Minibinder designs against an Orn/Lys/Arg decarboxylase C-terminal domain

An arginine stood out in the binding site, sharing a helical stretch with two phenylalanines on an otherwise loop-rich surface. The target was an Orn/Lys/Arg decarboxylase C-terminal domain-containing protein from Actinomycetes, possibly a single domain of it. All structures and outcomes came from a prediction model, not from measurement, and real binding may differ.

Target sequence: MRIAGNLRLEQIMPPREAFFAEAEQVPVDKAAGRIAAEMLTPYPPGIPAALPGERFTEDVLVYLRTGVCSGMVVPDAMDASLSSVRVVRE

Starting binder, 94 residues: SRNELLEKFAEVALEVAKELGVSDDPFRAAIERRARKIKREKDKELAKVQLRSMYFLPALLLFPEGDGDPEITESAEERLRKAFEEALAAIKAQ

Here is the predicted structure of the unmutated complex.
């Protein structure tokens, strides 16, 4: 099950390949357009917003950031504050 | 116990990864970090979400199934699913 609508992301790289790729943490403000190297599942609702290998969009990053500020948790995130996200190194 | 079954699931995930040719430190660290988070989580519903998210990691290795011997992947999938269901049941029972 995946988040629907305008929050759906385009898969650029196979999830396994992205998860094991050389990766780095980047500030969330600079992550749009980068390829996710982690899975991000906000609770609520507990549905993945990003899988490894998907390209981050500004809309998804804003959703996650504003969600965390409002009490949402993203338990699989390396940086739980969502100040940074993990992306495939370019 | 819940923590015991969570540790068993983490062990199965690491065994499955090794059988499928994945034994590097980042994968091990990710599995271990998530198990520690679940052990500390007092909210039952959030713990279940965290466990399902943790299950995703070894599932990446099995799904899609193009990477390995079907007999090995079927055995690994069954062991992984069984360990996951036991851990999930333990969380539900707390």
């Amino acid at each position: 099950m995946r988040i629907a609508g305008n929050l759906r992301l385009e898969q650029i790289m196979p999830p396994r390949e992205a998860f094991f790729a050389e990766a780095e943490q980047v500030p969330v403000d600079k992550a749009a357009g980068r390829i996710a190297a982690e899975m991000l599942t906000p609770y609520p609702p507990g549905i993945p917003a990003a899988l490894p290998g998907e390209r981050f969009t500004e809309d998804v990053l804003v959703y996650l950031r504003t969600g965390v500020c409002s009490g949402m948790v993203v338990p699989d995130a390396m940086d739980a504050s969502l100040s940074s996200v993990r992306v495939v190194r370019e | 116990s819940r923590n015991e079954l969570l540790e068993k699931f983490a062990e199965v995930a690491l065994e499955v990864a090794k059988e499928l040719g994945v034994s590097d430190d980042p994968f091990r660290a990710a599995i271990e970090r998530r198990a520690r988070k679940i052990k500390r989580e007092k909210d039952k519903e959030l713990a279940k979400v965290q466990l399902r998210s943790m299950y995703f990691l070894p599932a990446l290795l099995l799904f899609p199934e193009g990477d390995g011997d079907p007999e090995i992947t079927e055995s690994a999938e069954e062991r992984l699913r069984k360990a996951f269901e036991e851990a999930l049941a333990a969380i539900k029972a707390q």

At the start, binder V22, F27, L57, L60 and L61 covered the target's helical patch of P15, R16, F19 and F20. Binder helix 3 also lay across target M39, Y43 and L51, while basic residues on helix 2 hydrogen-bonded to the target backbone from P75 to A77. Every substitution was made in the binder, and each design was compared with the parent, meaning the best design up to that point.

1. With R to Q at position 34, R to S at position 52 and P to E at position 64, predicted affinity was higher. The loop proline had made no steady contact, whereas E64 lay against target R16 and formed a salt bridge with it. Q34 gave up the arginine's hydrogen bond to the backbone of target D76, and position 52 stayed out of contact. The new charge pair was the likeliest benefit, although it was not tested alone. This design became the parent.

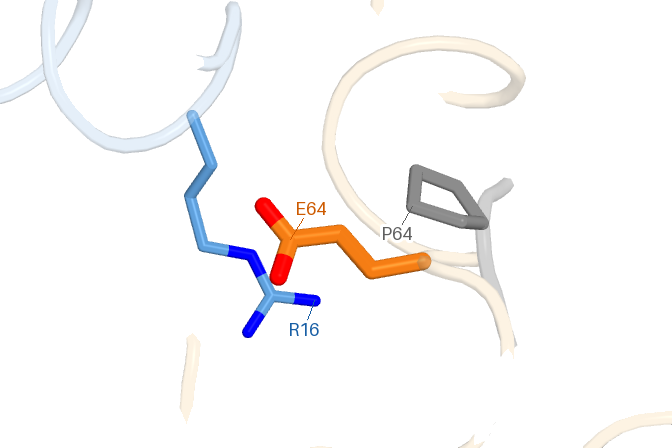
P to E at position 64 beside target R16, with the old side chain gray, the new one orange and target residues blue. The close-ups each come from a single predicted structure, whose polar contacts are dashed; only those that persist from model to model count as bonds in the text.

2. The design with D to K at position 25 and L to F at position 60 was predicted to bind much worse. L60, on helix 3, had rested on target P15 and L51; the phenylalanine kept L51 but traded P15 for M39. A rigid ring may have fitted this spot poorly, though the charge reversal at position 25, which made no steady contact, could also have mattered. The parent was kept.

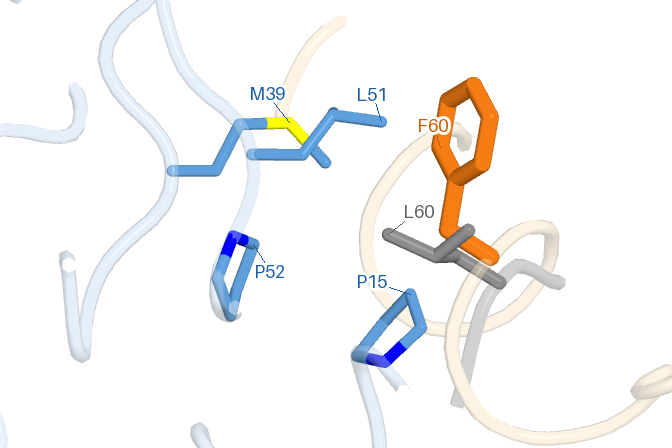
L to F at position 60, with target P15, M39, L51 and P52.

3. D to E at position 24 and F to N at position 63 gave weaker predicted binding and were dropped. These loop residues had only grazed target F20 and R16, respectively, and neither replacement held a contact. Binder L61 also shifted, packing on target R16 and F20 but losing P15, F19 and its backbone hydrogen bond to R16. The cost may therefore have been indirect.

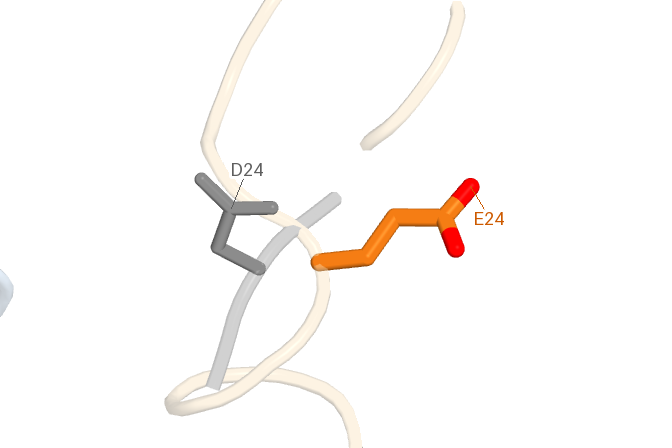
D to E at position 24, with no target residue near enough to be drawn.

4. Predicted affinity was lower after Q to R at position 34, E to G at position 64 and A to K at position 89. R34 regained its hydrogen bond to the backbone of target D76, but G64 had no side chain to pair with target R16. Position 89, on helix 4, made no steady contact. The result suggested that the salt bridge was worth more than the restored bond, and the parent stayed.

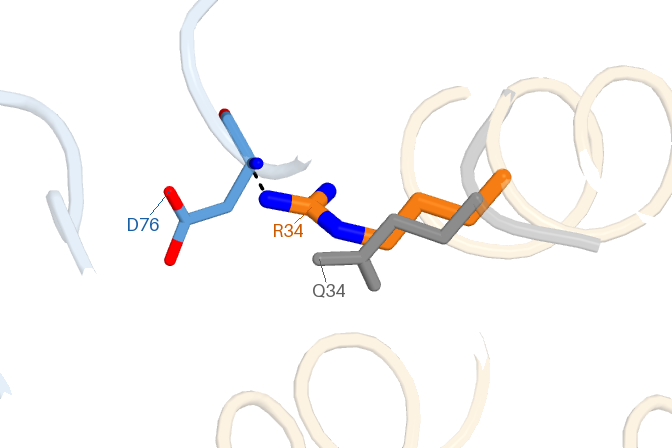
Q to R at position 34 beside target D76.

5. V to I at position 22 and V to I at position 49 made predicted binding much weaker. In the parent, V22 had touched target R16 and F20 from a loop, and V49 had touched target Y43 and G46 from helix 3. Each substitution added just one methylene group, yet the model could no longer place the binder reliably. Crowding was possible, but there were no dependable contacts to confirm it. Neither substitution was kept.

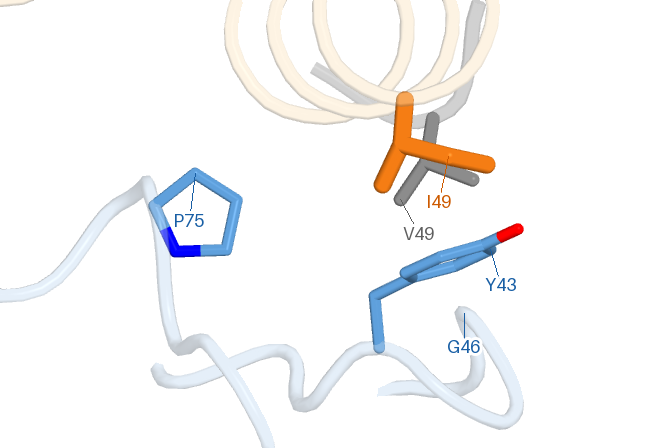
V to I at position 49, with target Y43, G46 and P75.

6. A design carrying A to H at position 30 and F to I at position 56 was predicted to bind better and became the parent. On helix 2, H30 packed against target F19, which the alanine had scarcely reached. I56 kept target M39 and let go of P48, while its binder neighbour L57 gained target M39 and P52. Either the added ring contact or a closer fit of helix 3 could have helped.

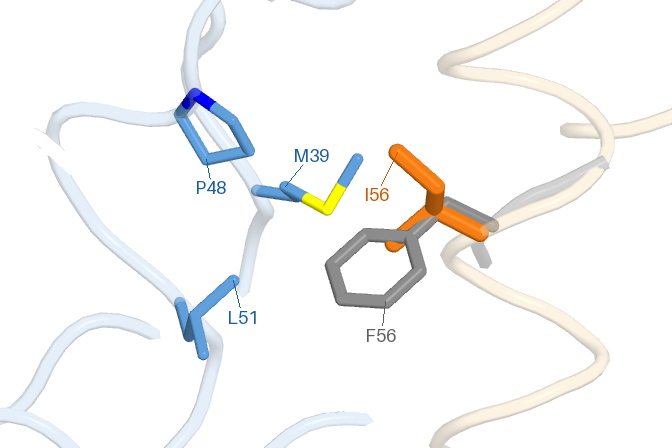
F to I at position 56, with target M39, P48 and L51.

7. V to A at position 22, K to W at position 37 and S to R at position 53 lowered predicted affinity sharply. A22 no longer reached target R16. W37 exchanged a hydrogen bond to the backbone of target P75 for packing on V73 and P75. R53 left target D76 for T41, G46 and P48, hydrogen-bonding to the G46 backbone. Binder H30, R33 and L46 also lost contacts, suggesting that the bulky newcomers had disturbed the wider fit. The parent was retained.

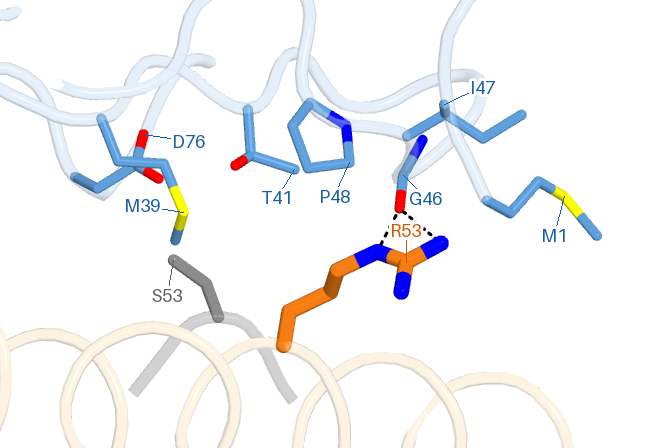
S to R at position 53, with target residues including T41, G46, P48 and D76.

8. After R to K at position 33, L to K at position 62 and D to N at position 67, the binder was predicted to bind far worse. In the parent, R33 had packed on target M78, while the L62 backbone and the D67 carboxylate both engaged target R16. No trustworthy binding arrangement emerged for the variant. Adding a positive charge and removing a negative one near R16 may have been unfavorable, but the causes could not be separated. The design was set aside.

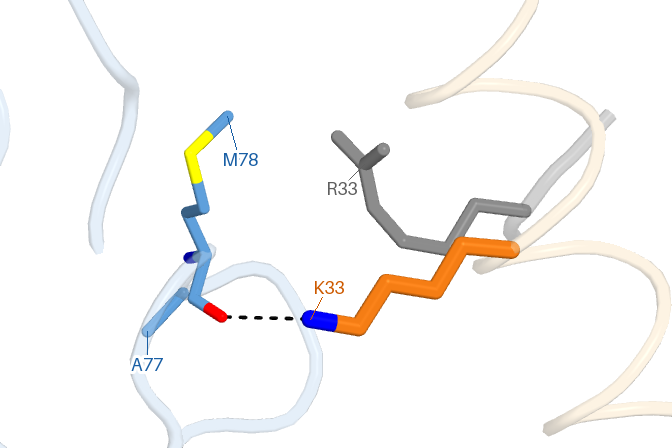
R to K at position 33, with target A77 and M78.

9. V to L at position 22 and Q to M at position 50 raised predicted affinity, and both were carried forward. L22 kept contact with target R16 but not F20, and binder H30 lost its packing on target F19. M50, on helix 3, lay on target P75 as the glutamine had. A nonpolar side chain plausibly suited the proline ring better, although the contacts alone did not explain the gain.

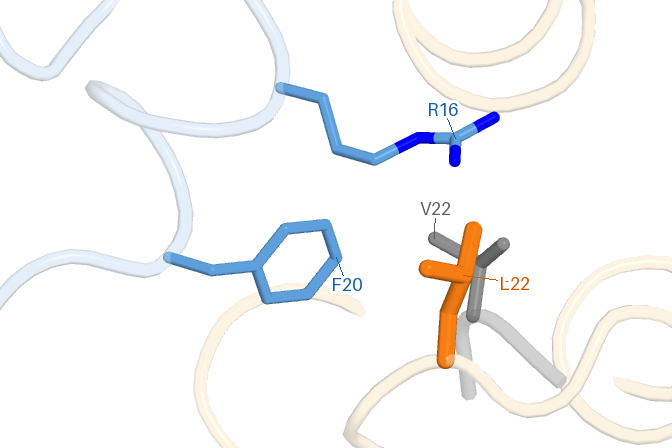
V to L at position 22, with target R16 and F20.

10. Predicted binding was stronger with P to I at position 58 and E to D at position 65, making this the new parent. Neither position contacted the target steadily, before or after. Removing a proline from helix 3 may have let it settle differently. Binder H30 returned to target F19, and S53 exchanged its hydrogen bond to target D76 for packing on T41, while binder P26 and L61 lost target F19 and P15, respectively.

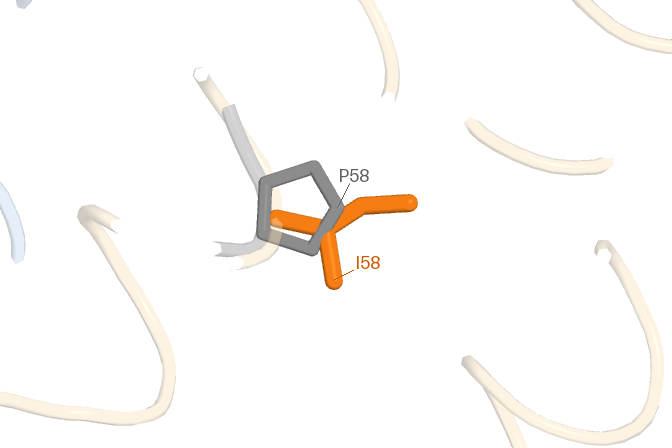
P to I at position 58, with no target residue close enough to show.

11. V to A at position 12 and A to D at position 29 left predicted affinity essentially unchanged. These positions, on helices 1 and 2, made no steady target contact in either form, which fitted the lack of effect. The parent stayed.

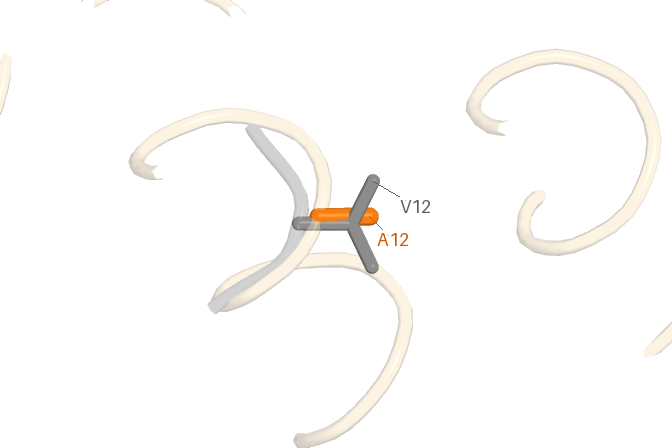
V to A at position 12, with no target residue within drawing range.

12. The combination of L to E at position 61, E to D at position 64 and D to W at position 67 was predicted to bind much worse and was discarded. Both salt bridges to target R16 disappeared: the shorter D64 only brushed it, and W67 made no steady contact. E61 kept the leucine's contacts but put a charge against the nonpolar ring of target F19, which probably added to the cost.

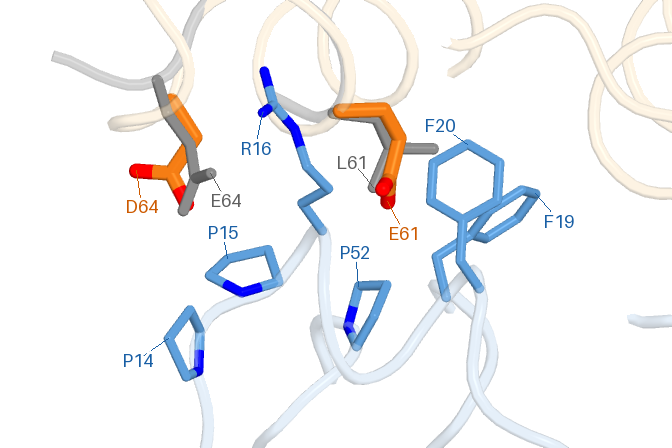
L to E at position 61 and E to D at position 64, with target residues including P15, R16 and F19.

13. With D to N at position 24 and E to Q at position 77, predicted binding was about the same. N24 packed on target F20 as the aspartate had, so that contact apparently needed no charge. Binder position 77, on helix 4, stayed out of contact, and binder F27 lost target F19 without evident cost. Neither substitution was adopted.

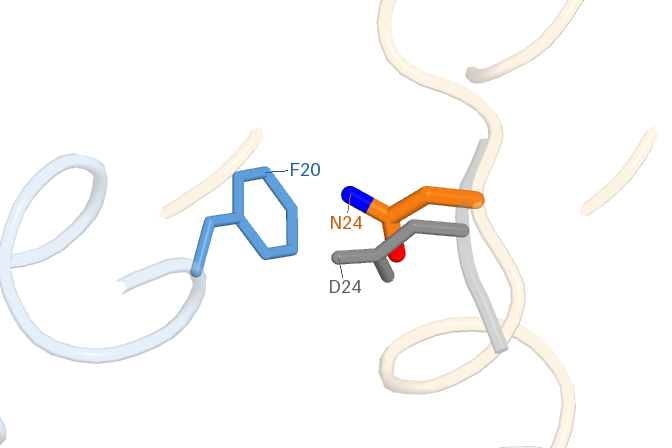
D to N at position 24 beside target F20.

14. Predicted affinity was much lower with L to N at position 22 and L to E at position 61. N22 hydrogen-bonded to target R16 instead of packing on it, while E61 stayed on target F19 but lost the backbone bond to R16. Binder R33 also lost its backbone partners, and S53 swung from target T41 back to D76. Polar groups seemed a poor replacement for the leucines covering this patch. The parent was kept.

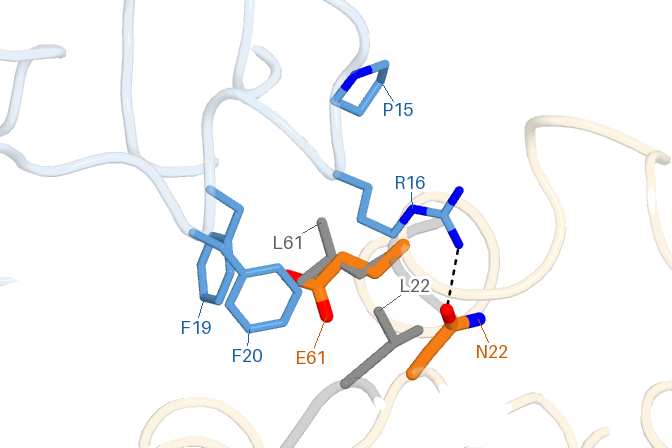
L to E at position 61 and L to N at position 22, with target P15, R16, F19 and F20.

15. R to M at position 33 and D to E at position 67 made little difference to predicted affinity. M33 lost the arginine's hydrogen bonds to the backbone of target A77 and M78, along with its packing on M78. E67 only skimmed target R16, where the aspartate had formed a salt bridge. These interactions appeared dispensable, at least with binder E64 present. The parent remained in place.

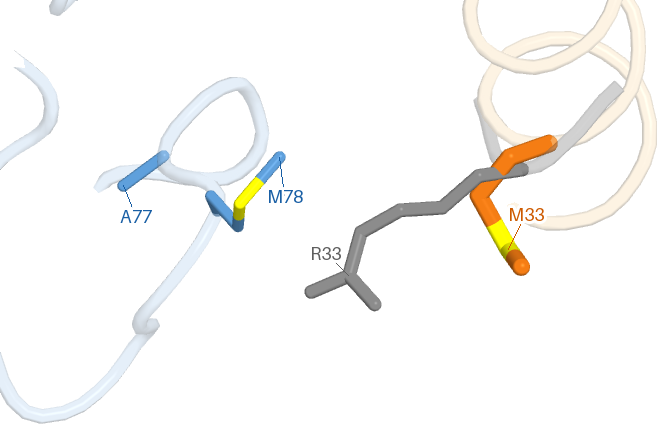
R to M at position 33, with target A77 and M78.

16. L to G at position 57 and E to R at position 64 weakened predicted binding and were not kept. Glycine, which also tends to destabilize helices, gave up most of the leucine's packing on target M39 and P52. R64 replaced the salt bridge to target R16 with glancing contacts on Q11 and L51, as might follow from repulsion between like charges. Either loss could have accounted for the result.

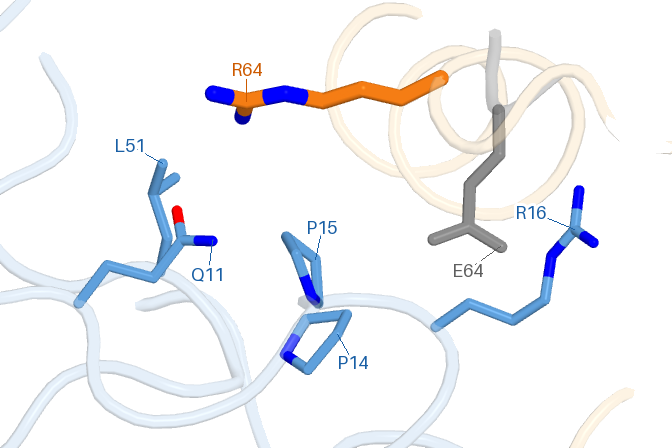
E to R at position 64, with target residues including Q11, R16 and L51.

17. The design with S to P at position 53 and L to F at position 61 was predicted to bind worse. F61 spread across target P15, R16, F19 and F20, and P53 added target D76 to its contact with T41. However, binder R33 lost its backbone hydrogen bonds and L46 left target Y43. The proline may have distorted helix 3, or the larger ring may have displaced it. The parent stayed.

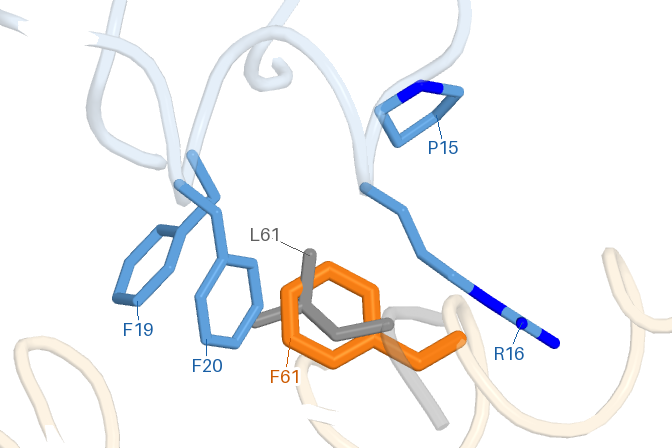
L to F at position 61, with target P15, R16, F19 and F20.

18. D to N at position 24 and G to S at position 66 produced no appreciable change in predicted binding, so the parent was retained. N24 again packed on target F20, and loop position 66 made no steady contact. Binder F27 lost target F19, and R33 and Q34 lost hydrogen bonds to the backbone of target A77 and P75, respectively, with no apparent penalty.

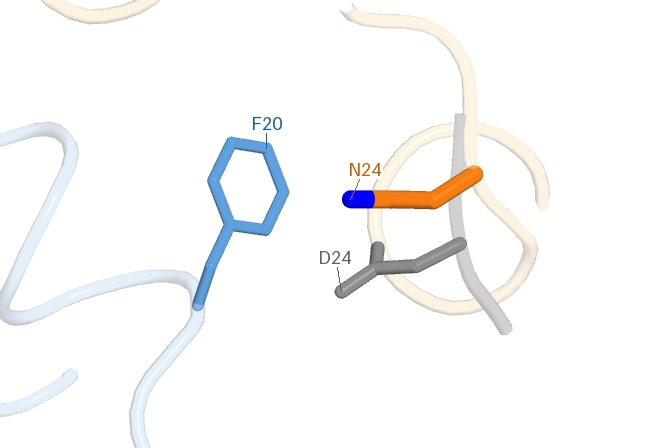
D to N at position 24 next to target F20.

Design 10 was the best overall, combining the substitutions from designs 1, 6, 9 and 10. It was predicted to bind far better than the starting binder, with a confidently modelled interface.

Final sequence: SRNELLEKFAEVALEVAKELGLSDDPFRAHIERQARKIKREKDKELAKVMLSSMYILIALLLFEDGDGDPEITESAEERLRKAFEEALAAIKAQ

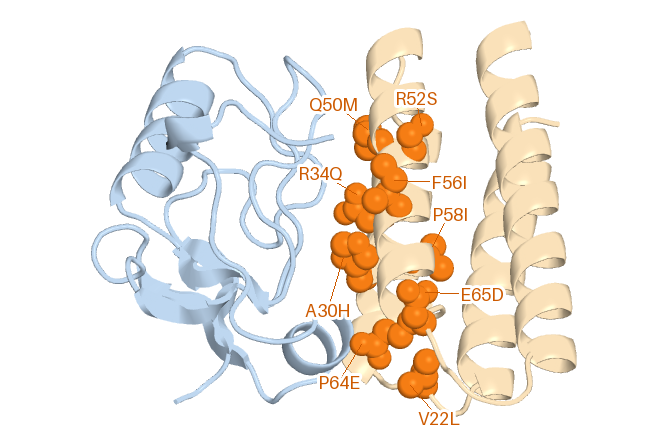
The final complex, with the target pale blue, the binder pale orange and side chains that differ from the start as orange spheres.

The predictions favored a binder that surrounded target R16 with a glutamate at position 64, backbone hydrogen bonds from positions 61 and 62, and leucine packing from position 22. Every design that replaced E64 had weaker predicted binding, whereas the salt bridge from binder D67 seemed less important. Binder F27, H30 and L61 covered the target's F19 and F20 patch, and aspartate or asparagine served equally at position 24.

Along helix 3, the predictions favored medium-sized nonpolar side chains: binder I56, L57 and L60 over target M39, P52, L51 and P15, binder L46 and V49 on target Y43, and binder M50 on target P75. A small serine at position 53 sat against target T41. Binder Q34 and K37 supplied hydrogen bonds to the target P75 backbone, while those from R33 appeared optional.

Since substitutions were always made together, the things to avoid were inferences: lost negative or added positive charge near target R16, polar side chains at binder positions 22 and 61, aromatic rings at 60 and 61, bulk at 37, 49 and 53, and proline or glycine within helix 3.